# Fitting a minibinder to a bacterial acetyltransferase

A loop phenylalanine stands out at this site on bacterial 2,3,4,5-tetrahydropyridine-2,6-dicarboxylate N-acetyltransferase. Helices 2 and 3 of a 67-residue minibinder both rest against it.

Target sequence: MKAKLDKTNPKGVHIGAGTYIAFGSVILTHDMCRAIHKDVKIGENCFIGGNSIIMPGVTLGDSCIVAAGAVVTKDVSSGTIVAGNPAVVIRENIKTKALGILINE

Starting binder: SSEDLEAFVDFLMEKFGERYFSVYQAIKSTGSLEEAYEEIKSMAEEAGDERVREMAEEARKYVFGDS

The two are predicted to dock like this:
């Protein structure tokens, strides 16, 4: 089962190498309230948790982890774990390899 | 069931540790042990990481009881 991308702007989702998007996650690129498209950019070696939602126009840096079920409404700096709805930072200064697998130190 | 899936995640976390947090997050949001195994298998194929491949094999044994 694959993540569901916003079909109204599929070319508006940019995903870096090594990033894994888990089952049931939704990446939105259409702002219905403003009737505009806002690209979503996700860096390298990130993990986007299952059943999470990424709002239009959000930029995630490299080595970010979005916990399962999180609703990401704002940009996420590189090396950050976010969780919850709305998503908040729960850990900073992490490093990852592919699939958001944590690298010690 | 969700209880079975939680026990499965606990088993993997005990064996492989916290660095695979993303894997545990991926499988917790599936609906069954079989779906969880398929998710780990998919991650193992994509990453080329030997520990994730080992995790997929342990998952297979856990879910299907293979000897």
């Amino acid at each position: 089962m694959k993540a569901k991308l916003d079909k109204t702007n599929p070319k508006g989702v940019h995903i870096g190498a090594g990033t894994y998007i888990a089952f049931g996650s939704v990446i939105l690129t259409h702002d219905m309230c403003r009737a505009i498209h806002k690209d979503v950019k996700i860096g390298e070696n990130c993990f986007i948790g299952g059943n999470s939602i990424i709002m239009p126009g959000v930029t995630l840096g490299d080595s970010c982890i979005v916990a399962a079920g999180a609703v990401v409404t704002k940009d996420v700096s590189s090396g950050t774990i976010v969780a919850g709805n709305p998503a908040v930072v729960i850990r900073e200064n992490i490093k990852t390899k592919a699939l958001g697998i944590l690298i010690n130190e | 069931s969700s209880e079975d899936l939680e026990a499965f995640v606990d088993f993997l976390m005990e064996k492989f540790g916290e660095r695979y947090f993303s894997v545990y997050q991926a499988i917790k949001s599936t609906g069954s042990l079989e779906e969880a195994y398929e998710e780990i298998k998919s991650m193992a194929e994509e990453a080329g990481d030997e520990r994730v491949r080992e995790m997929a094999e342990e998952a297979r044994k856990y879910v299907f009881g293979d000897s």

That phenylalanine is target F47. Residues belong to the binder unless marked as the target's, which matters because both chains have a Y20. Each variant is built from and compared with the baseline, the best design so far. All structures and changes in binding here are computed, not measured.

## Y20F/V52A

Is Y20F/V52A an affinity-maturing change?

Prediction: No, it erodes affinity sharply. Binder Y20 lies against target I101, which V52 grazes. Removing a hydroxyl and shortening the valine may loosen this corner, but the variant has no reliable pose to confirm that.

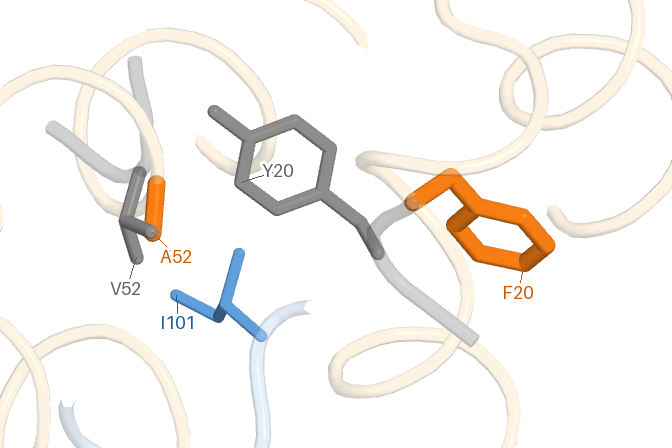
Y20F/V52A laid onto the earlier pose near target I101, with old side chains gray, new ones orange and target residues blue. These views use one predicted model apiece and draw its polar contacts as dashes; the text goes by what most predictions agree on, which may be fewer bonds.

## Q25Y/S42M

Is Q25Y/S42M a stronger or a weaker candidate?

Prediction: Weaker, it seems. Q25 touches target F47 and hydrogen-bonds to the backbone of target A68, while S42 only brushes target Y20. The new contacts are uncertain, but a bulky tyrosine probably cannot reproduce the glutamine's bond.

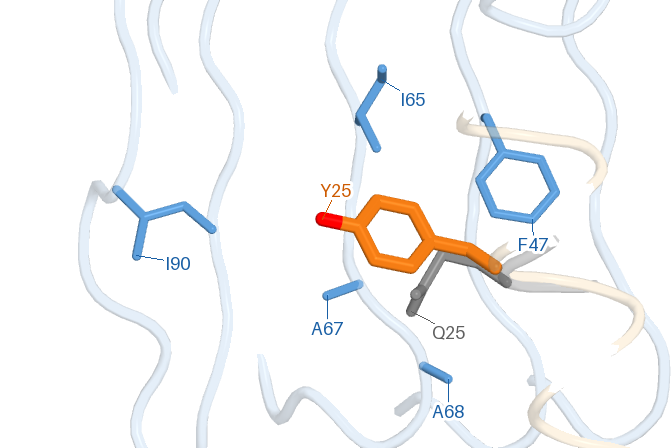
Q25Y among target F47, I65, A67 and A68.

## R19Y/M43W

Can R19Y/M43W out-bind the baseline?

Prediction: No, it falls far short. R19 pairs with target L102 through its backbone, as tyrosine could in principle. Flexible M43 fits among target Y20, F47 and L99, where tryptophan may be too large. No dependable pose emerges to test this.

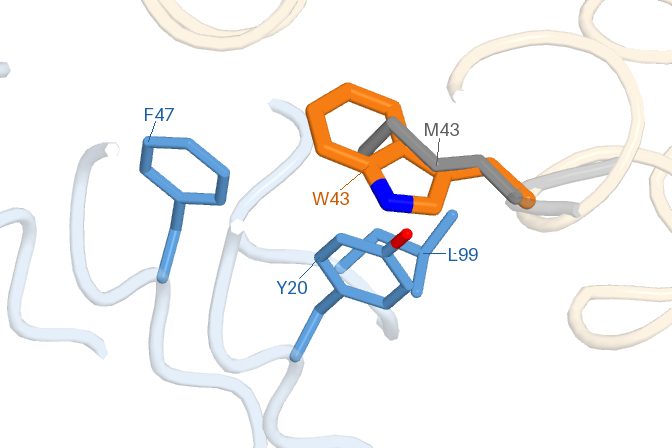
M43W laid onto the earlier pose beside target Y20, F47 and L99.

## E39Y/D49G

Does E39Y/D49G raise binding?

Prediction: It doesn't; it lowers it greatly. E39 hydrogen-bonds to target Y20, and D49 forms a salt bridge with target K97. The variant cannot be placed with confidence, and losing both carboxylates plausibly removes these polar anchors.

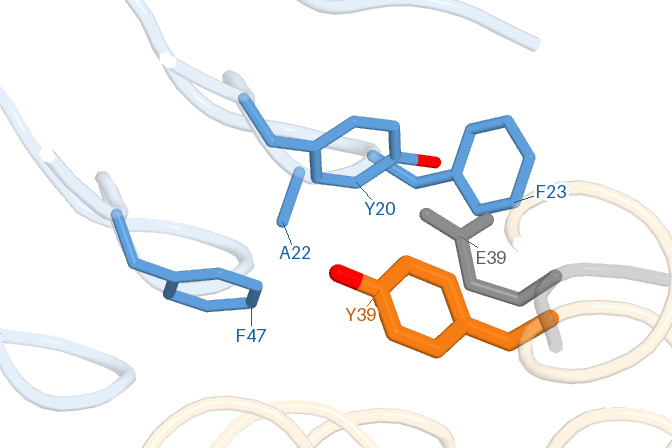
E39Y near target Y20, A22, F23 and F47.

## A26Y/E39F

Does A26Y/E39F make the binder stick better?

Prediction: No, it makes binding much worse. A26 sits against target F47, probably with little room for a ring, and phenylalanine cannot supply the hydrogen bond from E39 to target Y20. Where the new rings settle is unclear.

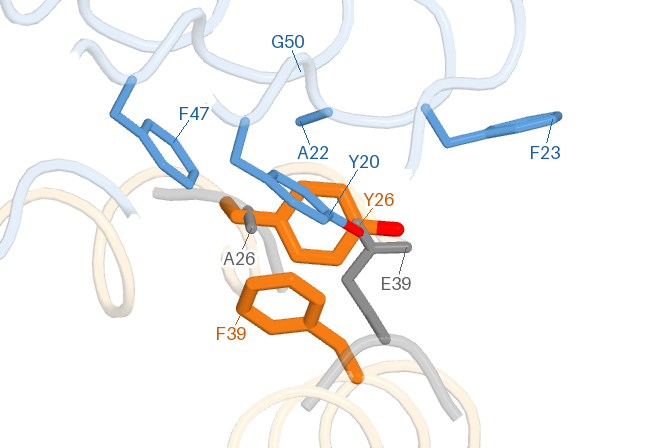
A26Y/E39F with target Y20, F23 and F47.

## L5I/S42N

Claim: L5I/S42N binds better than the baseline. Agree or disagree?

Prediction: Agree, it binds better, and it becomes the baseline. Position 5 has no lasting target contact with either side chain. N42 brushes target Y20, as serine does, and also target K2. Elsewhere, R19 gains contact with target I101 and F21 with target I81. The binder may seat more snugly, though the substitutions' own contacts explain little.

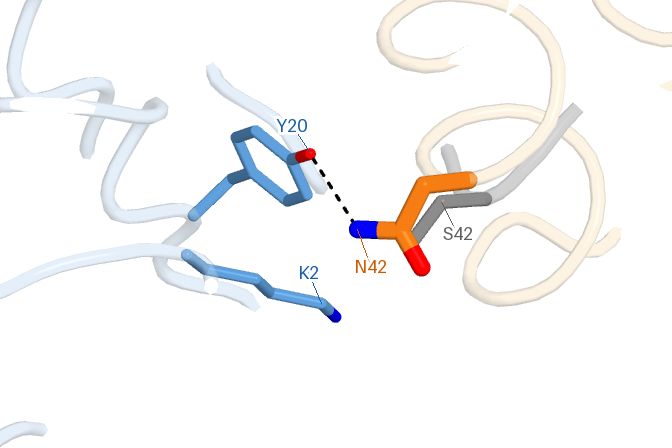
S42N beside target K2 and Y20.

## E3S/S29G

Would E3S/S29G count as affinity maturation?

Prediction: Yes, it matures affinity, and both substitutions carry forward. Position 3 stays off the interface. Glycine gives up the serine's contact with target G50 but keeps the backbone hydrogen bond to target N51, while E39 gains a bond to the backbone of target F23. Dropping the side chain may let helix 2 approach more closely.

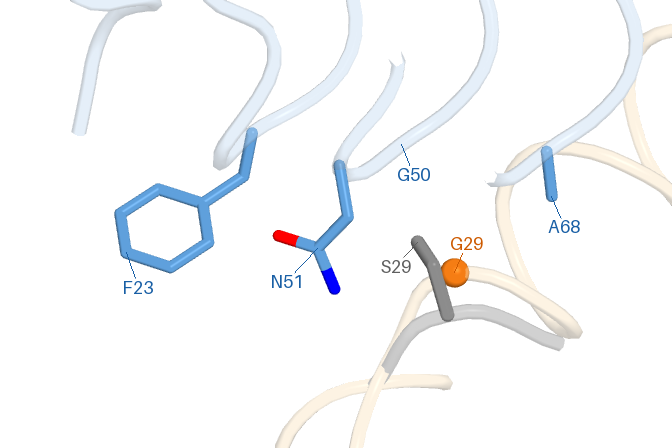
S29G near target F23, G50, N51 and A68.

## S22L/E39L

Does S22L/E39L make a stronger or a weaker candidate?

Prediction: Far weaker, it seems. S22 nestles against target F47 and bonds to the backbone of target L99 and G100. E39 bonds to target Y20 and the backbone of target F23. No convincing complex results, perhaps because leucine side chains cannot hydrogen-bond and position 22 is cramped.

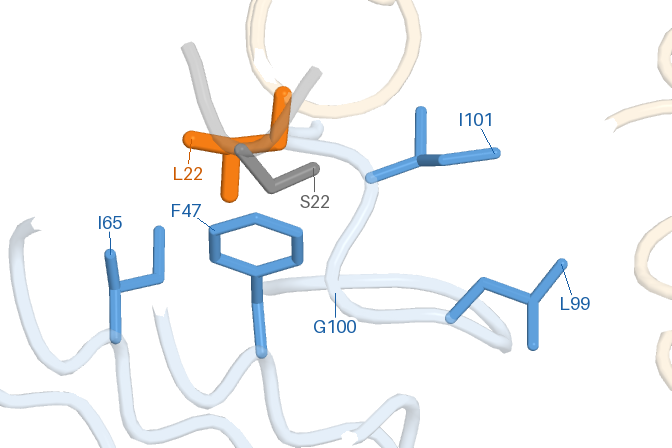
S22L among target F47, L99, G100 and I101.

## Y20I/E46K/A47W

Can Y20I/E46K/A47W bind more tightly than the baseline?

Prediction: No, it falls short by a wide margin. In the baseline, binder Y20 meets target I101, E46 meets target Y20, and A47 meets target L99. The lost ring, reversed charge or added bulk could each be responsible, and the variant's placement is unresolved.

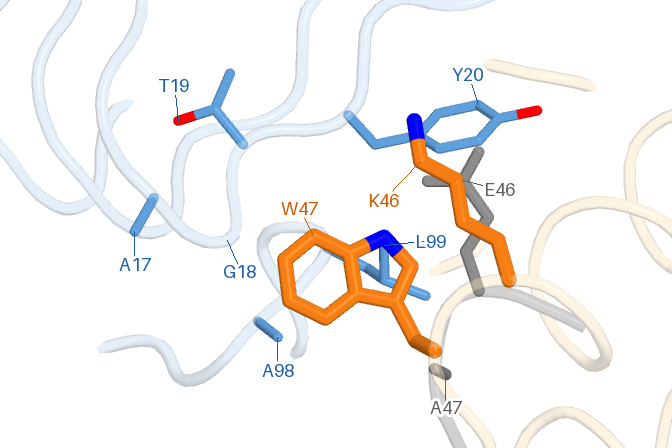
E46K/A47W laid onto the earlier pose near target T19, Y20, A98 and L99.

## Y20R/N42F/A47M

Does binding rise with Y20R/N42F/A47M?

Prediction: It doesn't; it drops steeply. Arginine brings charge to a position facing hydrophobic target I101. The other substitutions add bulk where N42 skims target Y20 and A47 touches target L99. Without a trustworthy pose, mismatch and crowding remain guesses.

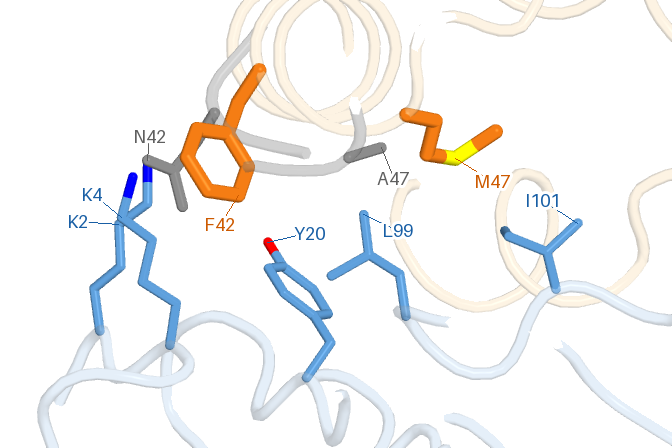
N42F/A47M with target K2, Y20, L99 and I101.

## V9I/E14S

Does V9I/E14S help the binder hold on?

Prediction: No, binding stays roughly level, and the baseline stands. Neither helix 1 position touches the target consistently, before or after. K28 picks up a contact with target A68, to no evident benefit.

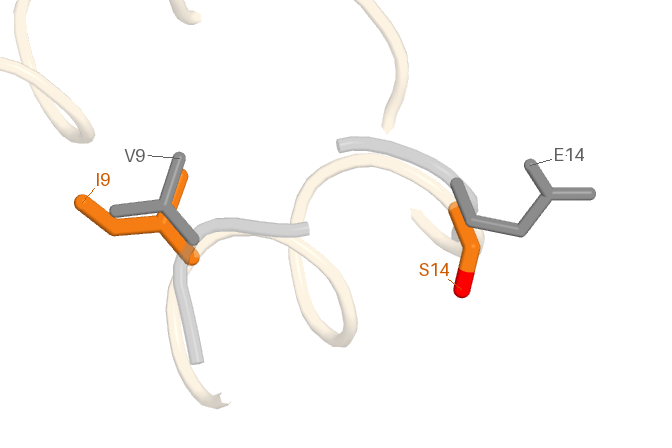
V9I/E14S, with no target residue close enough to draw.

## Q25V/G29V

Claim: Q25V/G29V is a better binder than the baseline. Agree or disagree?

Prediction: Disagree; it binds far worse. Valine cannot make the side-chain bond from Q25 to the backbone of target A68, and it adds bulk where G29 bonds to target N51. Its branched shape is also a modest fit for helices. Any of these may contribute, but the new contacts are unknown.

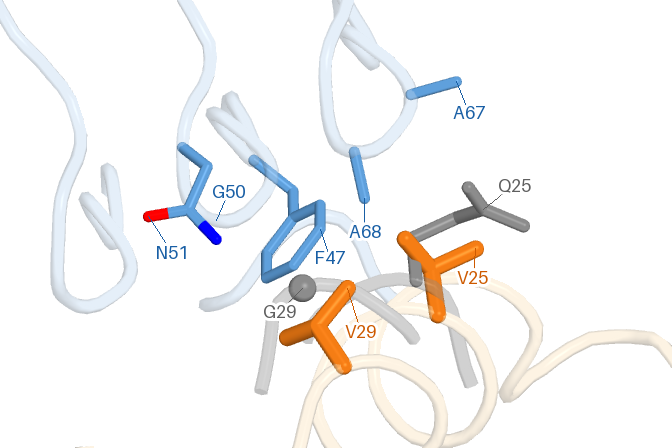
Q25V/G29V facing target F47, G50, N51 and A68.

## F21H/Q25L/A26S

Does F21H/Q25L/A26S mature affinity?

Prediction: No, it erodes affinity severely. F21 covers target I65 and I81, A26 abuts target F47, and Q25 bonds to the backbone of target A68. The variant finds no clear docking position, possibly because it makes greasy contacts more polar and a polar contact greasy.

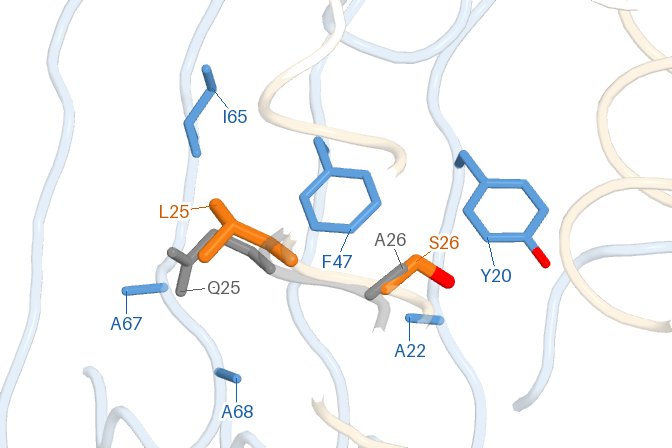
Q25L/A26S near target F47, I65, A67 and A68.

## R19L/E46M

Is R19L/E46M a stronger or a weaker binder?

Prediction: Stronger, it seems, and it becomes the baseline. L19 keeps the backbone pairing and contact with target L102 and also reaches target N104. M46 lies against target Y20 as glutamate does, but an uncharged, sulfur-containing chain may suit the ring better. Either substitution could supply the gain.

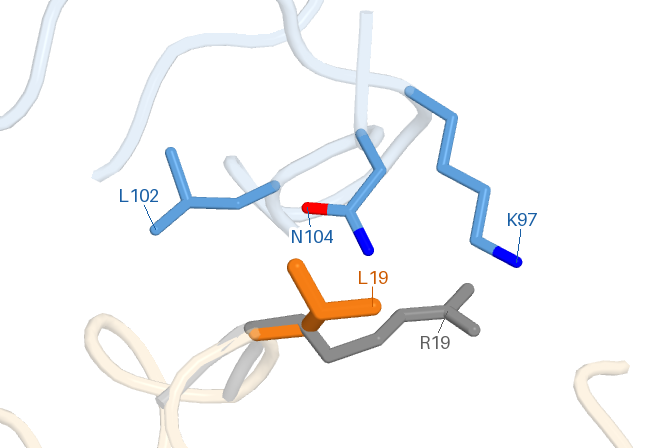
R19L beside target K97, L102 and N104.

## L19G/K28T/E38D

Can L19G/K28T/E38D beat the baseline?

Prediction: No, it falls far behind. G19 retains the backbone bond to target L102 but loses the leucine's packing against target L102 and N104. The faint contacts of K28 with target A68 and E38 with target F23 disappear. Although Q25 gains contact with target A68, F21 leaves target I81 and S22 leaves target G100, suggesting a wider loosening.

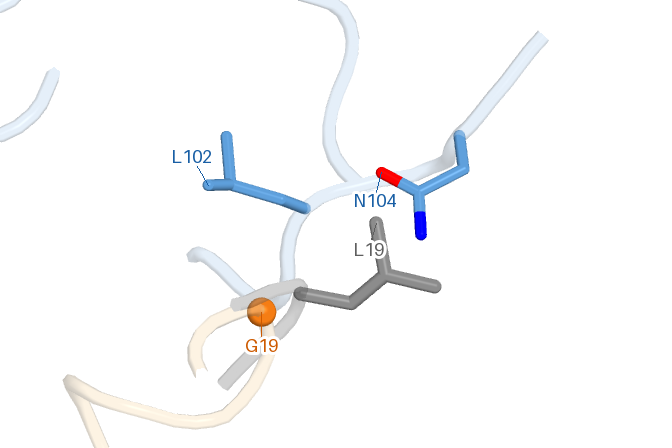
L19G beside target L102 and N104.

## L19Q/M46D/D49K

Does L19Q/M46D/D49K increase binding?

Prediction: It doesn't; it lowers it drastically. Polar groups replace hydrophobic ones where L19 meets target L102 and M46 meets target Y20. D49K turns the salt-bridge partner of target K97 into a like charge. Repulsion is plausible, though the pose is too uncertain to show it.

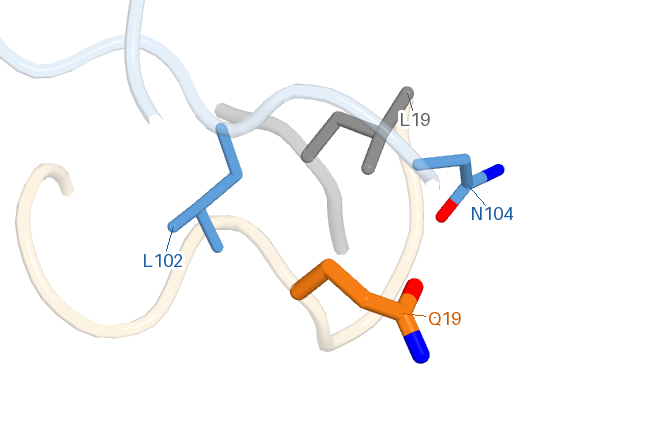
L19Q laid onto the earlier pose near target L102 and N104.

## F16Y/L19R/T30A

Does the binder stick better with F16Y/L19R/T30A?

Prediction: Yes, binding improves, and all three substitutions carry forward. Positions 16 and 30 make no persistent target contact in either design. R19 keeps the backbone pairing with target L102, but loses the leucine's packing and brings a positive charge near target K97. S22 also loses its bond to target G100. These changes do not explain the gain, though new contacts from E35 to target F23 and from M46 to target L99 may compensate.

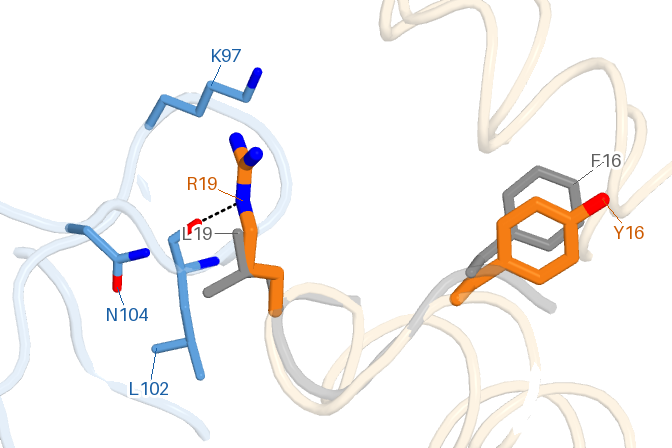
F16Y/L19R with target K97, L102 and N104.

## G29Q/E35Y

Claim: G29Q/E35Y improves on the baseline. Agree or disagree?

Prediction: Disagree; it binds worse. Q29 hydrogen-bonds to target N51, in place of the glycine's backbone bond, and touches target A68. However, Y35 loses the glutamate's contact with target F23, and F21 slips off target I81. A local gain may come at the expense of overall fit.

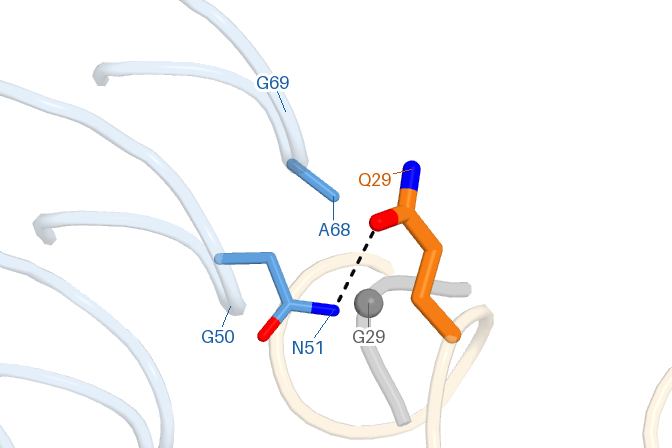
G29Q near target G50, N51, A68 and G69.

## E3S/L5I/F16Y/S29G/T30A/S42N/E46M

The best design carries these substitutions, with position 19 back at arginine. It has a confidently modelled interface and is predicted to bind far better than the start.

Final binder: SSSDIEAFVDFLMEKYGERYFSVYQAIKGAGSLEEAYEEIKNMAEMAGDERVREMAEEARKYVFGDS

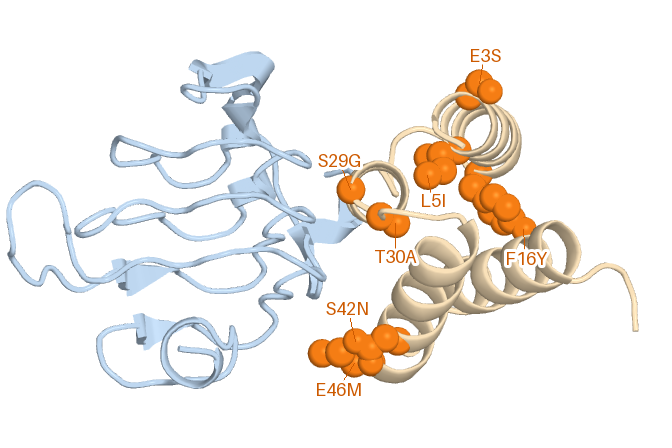
The whole final complex, with the target pale blue, the binder pale orange and side chains that differ from the start as orange spheres.

## What this target wants

Every variant combines substitutions, so preferences at single positions are inferences.

The predictions favor a close fit around target F47 and L99, built from small S22, A26 and A47 and flexible M43. Aromatic Y20 and F21 on the binder cover target I101, I65 and I81, and methionine at position 46 appears to suit target Y20 and L99.

They also favor keeping the polar anchors: S22 and Q25 to the target backbone, E39 to target Y20 and the backbone of target F23, and D49 to target K97. N42 adds a hydrogen bond to target Y20 in the final model. Positions 19 and 29 bond through their own backbones, with arginine or leucine acceptable at 19 and glycine apparently preferred at 29.

The predictions discourage adding bulk at the small positions or at 43, trading polar anchors for hydrophobic side chains, making the aromatic contacts more polar, removing the side chain at 19, and giving up the negative charge at 49.